Q: How can a binder cover a greasy helical surface that has charged side chains set into it? That is the problem posed by this DUF2809 domain-containing protein.

The target sequence is: MNRDPFLHLLLSRRWWTYSPRTATWIEHATHGFNLFEGAAWTVFAGLVLARFIRHRRSWIEVPYALAFFTFGLTDFREAYALDSWLIVLKAINLVALFGLRGYVIRRCYPESRLF

The starting minibinder, 66 residues long, is: QKLKIIEIVFLLEMIIDFIFEYIYNYYDKIAEEQGNEEAKREIKEELEEIRKEIKRKIIEIAKELL

A: It has to bury nonpolar surface without stranding charges away from water. The binder's first helix lies across the target's W41, F44 and F68, with one end near the target's E37, D75, E78 and K90. Its second helix passes the target's R113. Every structure here, and every gain, loss or tie, is computed rather than measured.

Q: With that design as the baseline, what does K4->I/F18->V do?

A: The predicted effect is negative. Binder K4 forms salt bridges with the target's E37, D75 and E78 and a hydrogen bond to its N34, none of which isoleucine can supply. Valine also shortens the side chain that reaches target L47. The variant cannot be placed reliably, so its own contacts are unknown.

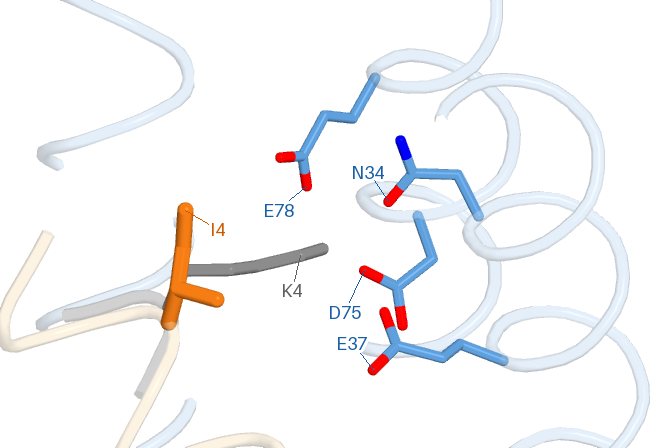
K4->I is shown with the old side chain gray, the new one orange, and target N34, E37, D75 and E78 blue. In every panel, a dashed line is a polar contact in that particular model; some don't hold up in repeat predictions, and the text doesn't count them.

Q: What about E7->W/L11->N/E48->T?

A: This design ranks lower, and its position is uncertain. Tryptophan gives up binder E7's salt bridge to target K90, while asparagine puts a polar group where L11 rests against target W41. Binder E48 only grazes target R113 at this stage.

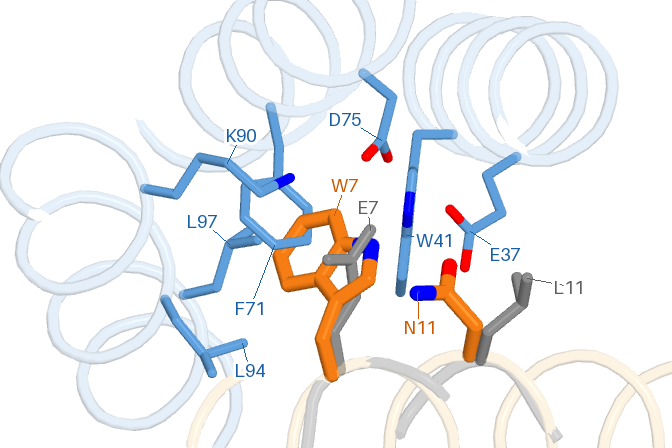
E7->W/L11->N is overlaid on the earlier pose, near target E37, W41, F71 and K90.

Q: And L3->M/K4->Y/L11->Y?

A: The calculation disfavors it and finds no dependable placement. Binder L3 normally sits against target I87, K90 and A91. Losing K4's charge or crowding the space around L11 could each contribute.

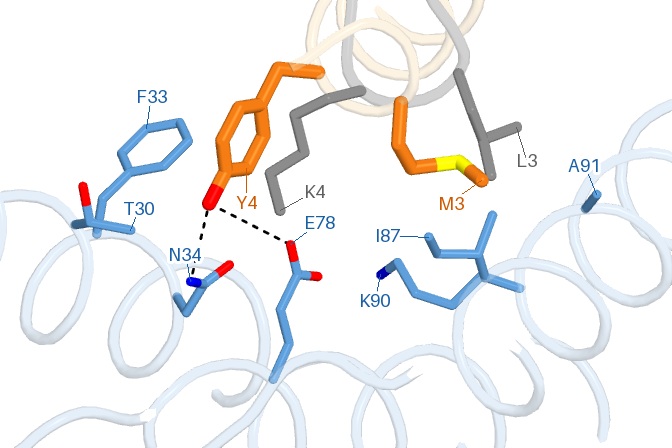
L3->M/K4->Y appears with target F33, N34, E78, I87 and K90.

Q: How does E7->Y/F10->L/M14->Q fare?

A: Predicted affinity falls. Binder F10 nestles among target W41, F68, L97 and F98, and M14 shares the same tryptophan. A smaller residue at 10 and a polar one at 14 plausibly cover this patch less well, though no trustworthy structure shows it.

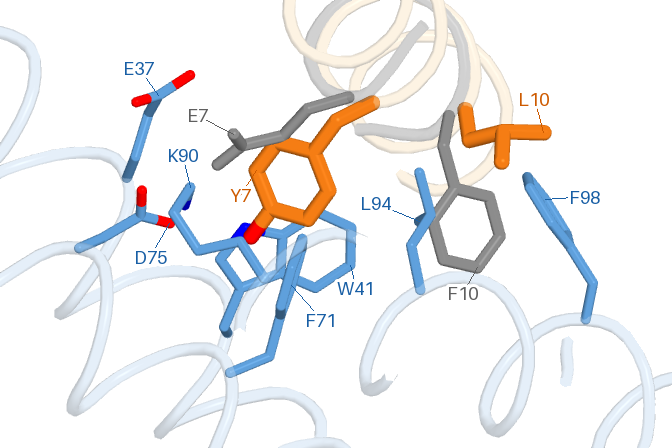
E7->Y/F10->L is overlaid on the earlier pose, beside target W41, F71, K90 and F98.

Q: What happens with M14->L/K52->E?

A: It ranks higher and becomes the baseline. Binder L14 keeps methionine's contacts with target W41, F44 and F68, though not F115. Position 52, previously without a steady partner, gains a salt bridge to target R113. Less flexible packing or better charge pairing may outweigh the loss of binder D17's salt bridge to target R101, but the mutations are not separated.

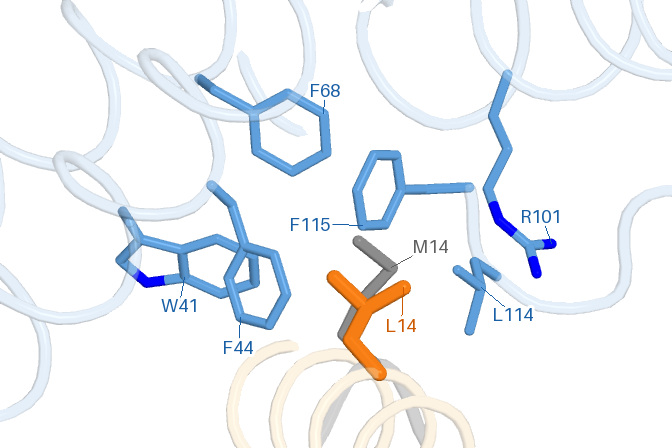
M14->L is shown among target W41, F44, F68 and F115.

Q: From there, what does E21->D/R51->W do?

A: Predicted affinity falls sharply, with no clear docking arrangement. Aspartate shortens the side chain touching target L114. Tryptophan removes a like charge beside target R113, but its bulk may be hard to accommodate.

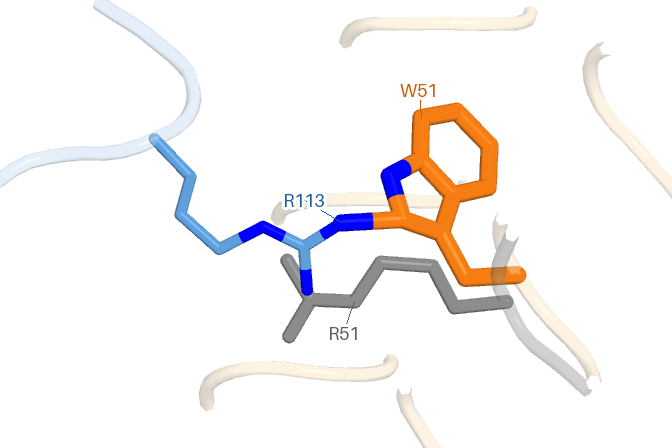
R51->W is shown beside target R113.

Q: And L11->Y/L14->M/E48->F?

A: It is strongly disfavored, and its placement is unresolved. Binder L11 fits among target E37, A40, W41 and F44, where tyrosine may be too large. Methionine returns at 14, and phenylalanine cannot keep the salt bridge that E48 now makes to target R113.

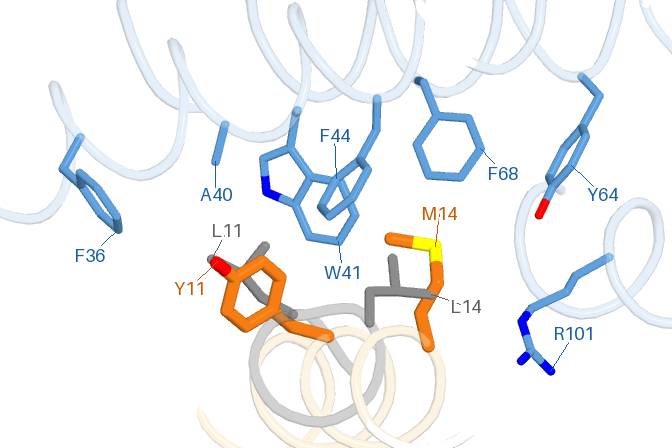
L11->Y/L14->M appears with target A40, W41, F44 and F68.

Q: What about E7->D/E48->Y?

A: This ranks far lower, without a reliable model of the complex. Aspartate keeps a negative charge near target E37, D75 and E78, with less reach toward target K90. Tyrosine removes an acidic partner of target R113.

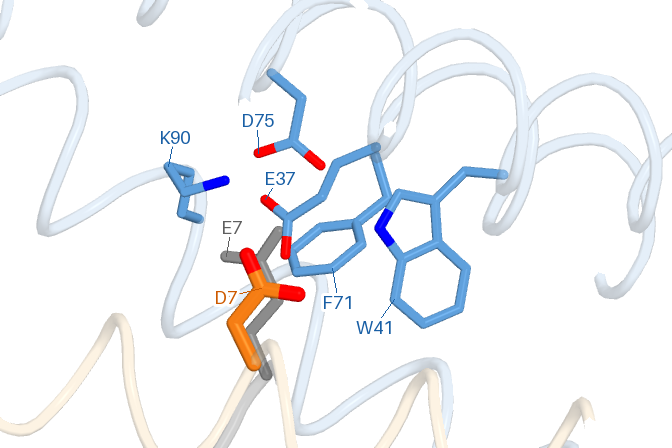
E7->D is shown with target E37, W41, D75 and K90.

Q: How does E7->Y/L11->Y compare?

A: The predicted effect is strongly negative. Both original side chains touch target W41, so added rings might overcrowd that area. This remains an inference, because the variant's position is uncertain.

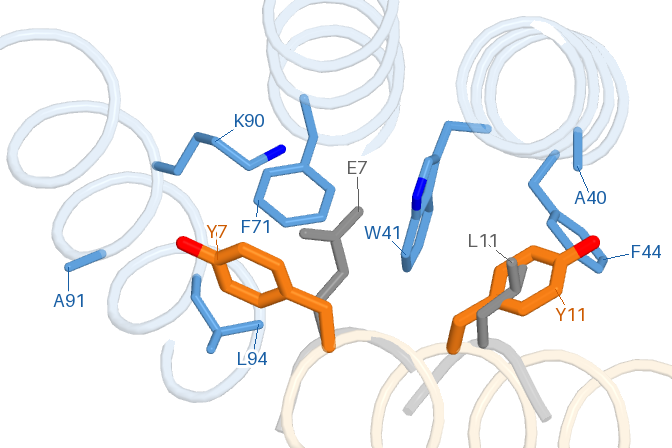
E7->Y/L11->Y appears near target W41, F44, F71 and K90.

Q: And E7->M/F10->E/R51->M?

A: It ranks much lower and cannot be docked with confidence. The methionines remove like-charge pairings, but position 7 also loses its polar bonds. Glutamate at 10 puts a charge into a largely hydrophobic pocket, which is probably costly.

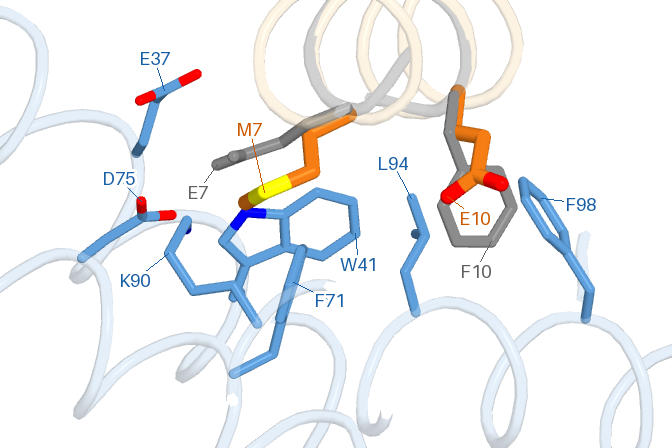
E7->M/F10->E is overlaid on the earlier pose, with target W41, K90, L94 and F98.

Q: What does Q1->S/E7->Q do?

A: Predicted affinity rises greatly, and both mutations join the baseline. Binder E7 pairs with target K90 at the price of sitting near target E37, D75 and E78. Glutamine has similar reach, is neutral, and can donate as well as accept hydrogen bonds, here with target E37, D75 and K90. Position 1 goes from marginal contact to nothing steady, so Q7 is the likelier cause, although it is not tested alone.

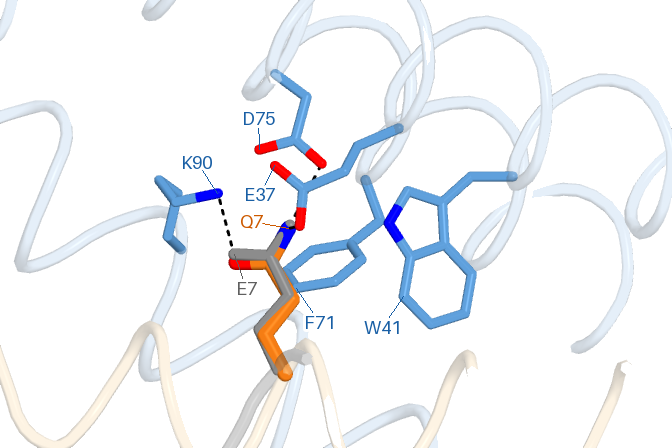
E7->Q is shown among target E37, W41, F71, D75 and K90.

Q: What about I8->Y/E48->D/E52->Q?

A: The calculation heavily disfavors it, leaving the geometry in doubt. Tyrosine adds bulk where binder I8 meets target F33. Of the glutamates paired with target R113, one is shortened and the other neutralized.

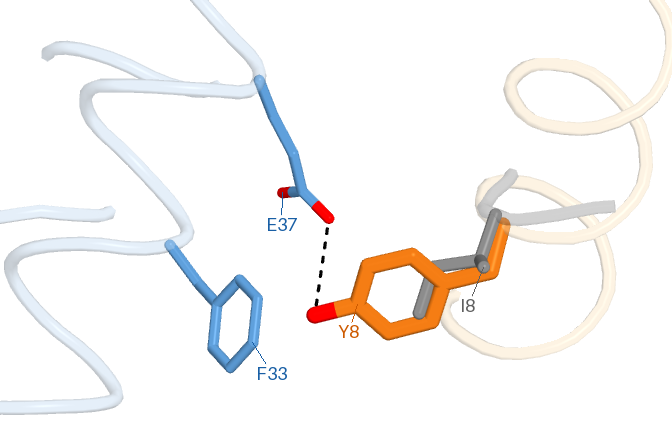
I8->Y appears beside target F33 and E37.

Q: And I15->V/E21->K?

A: It ranks far lower. Binder V15 still touches target F44, but K21 only brushes target L114, whereas E21 lies against both that leucine and target R113. A positive charge may be unwelcome near the arginine. Binder Q7 also loses its hydrogen bond to target E37.

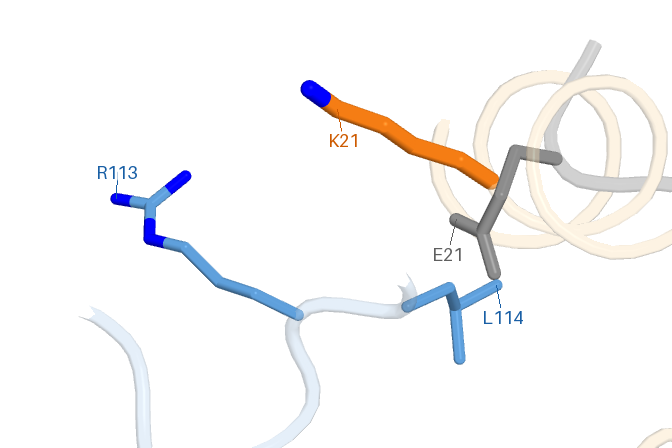
E21->K is shown with target R113 and L114.

Q: How does I8->L/F18->H fare?

A: The ranking is essentially unchanged, so the baseline stays. Leucine preserves the contact with target F33. Histidine keeps target L114 and F115 while trading target L47 for F44, suggesting some tolerance for different rings.

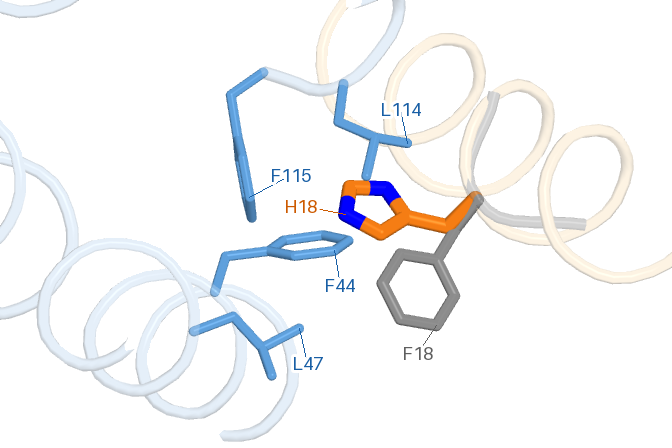
F18->H appears among target F44, L47, L114 and F115.

Q: What happens with I8->T/F18->Y/E45->K?

A: The predicted effect is positive, and this becomes the baseline. Binder T8 retains contact with target F33 and adds a hydrogen bond to target E37, which seems suited to a boundary between oily and charged surface. Y18 keeps phenylalanine's contacts with target L47, L114 and F115, and position 45 has no steady partner either way. Binder K4 also gains contact with target F33. No single mutation can take the credit.

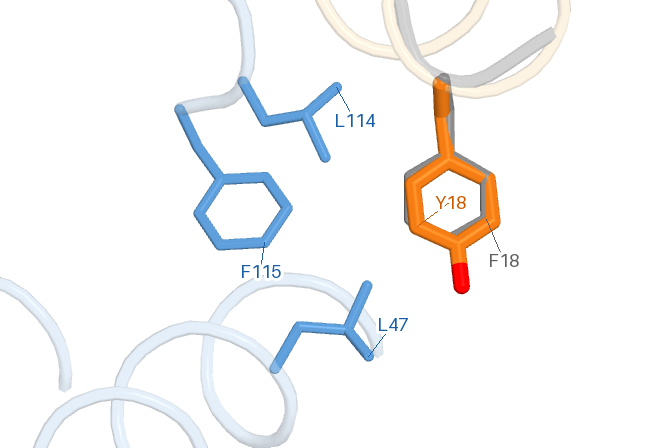
F18->Y is shown with target L47, L114 and F115.

Q: And T8->I/L14->M/Q34->T?

A: Predicted affinity falls steeply. Isoleucine forfeits the hydrogen bond to target E37, and methionine lacks leucine's contact with target W41 here. Binder position 34 has no steady target contact, so the reversions are the likelier causes.

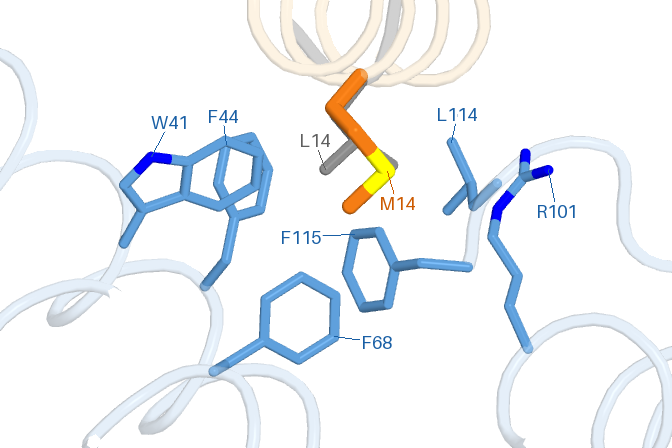
L14->M appears among target W41, F44, F68 and F115.

Q: What does I15->E/E48->D/E52->Y do?

A: It is strongly disfavored. Binder E15 still meets target F44, but now brings a charge to a nonpolar ring. D48 keeps its salt bridge to target R113, while Y52 loses that link. A new bridge from binder E21 to the same arginine apparently does not compensate.

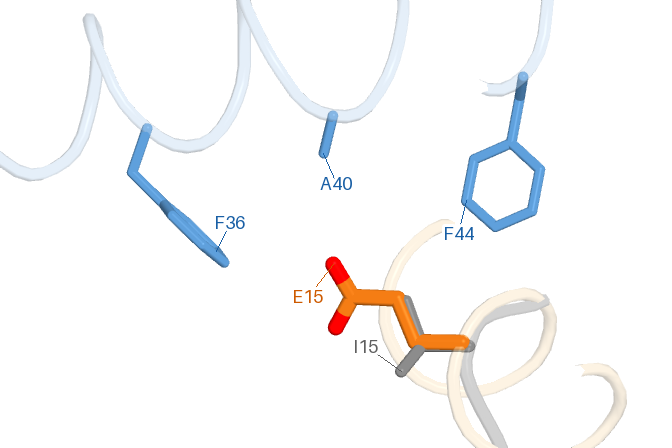
I15->E is shown near target F36, A40 and F44.

Q: What about K2->A/T8->V?

A: The design ranks lower. Valine resembles threonine in shape and still touches target F33, but has no hydroxyl for target E37. Since position 2 makes no steady contact, the missing hydrogen bond is a reasonable explanation, though binder K4 also loses contact with target F33.

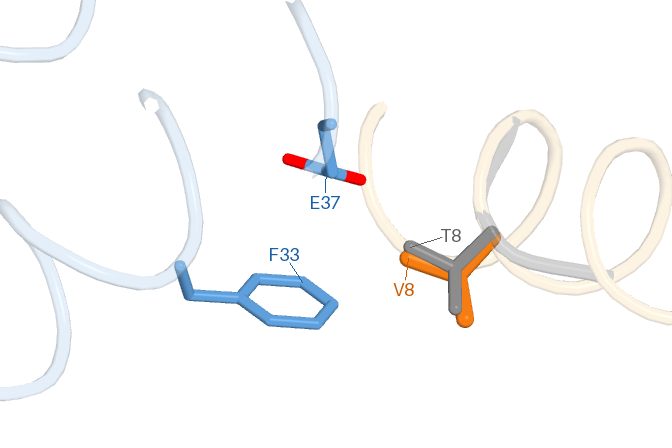
T8->V appears beside target F33 and E37.

Q: Which design is best overall?

A: The one carrying Q1->S/E7->Q/I8->T/M14->L/F18->Y/E45->K/K52->E. It ranks far above the start, with a confidently predicted interface.

Its sequence is: SKLKIIQTVFLLELIIDYIFEYIYNYYDKIAEEQGNEEAKREIKKELEEIREEIKRKIIEIAKELL

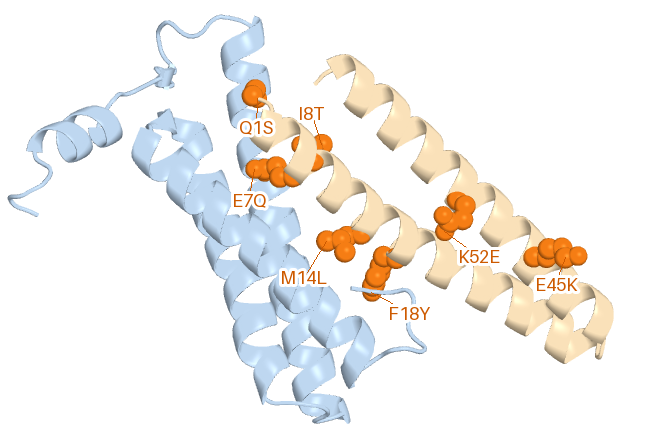
The final complex shows the target in pale blue and the binder in pale orange, with side chains changed from the start as orange spheres.

Q: So what does this target want from a binder?

A: The predictions favor a first helix that changes character along its length. Facing the target's acidic cluster, they favor positive K4, neutral hydrogen-bonding Q7 and small, hydroxyl-bearing T8, flanked by nonpolar L3 and I6. Across the target's aromatic patch, they favor hydrophobic F10, L11, L14 and I15, followed by a ring at 18. On the second helix, E48 and E52 complement target R113.

They disfavor designs with an acid or a bulky ring at 7, no positive charge at 4, tyrosine at 11, polar residues in the hydrophobic stretch, lysine at 21, or neutral replacements at 48 or 52. Because the mutations come in groups, each of these preferences is an inference.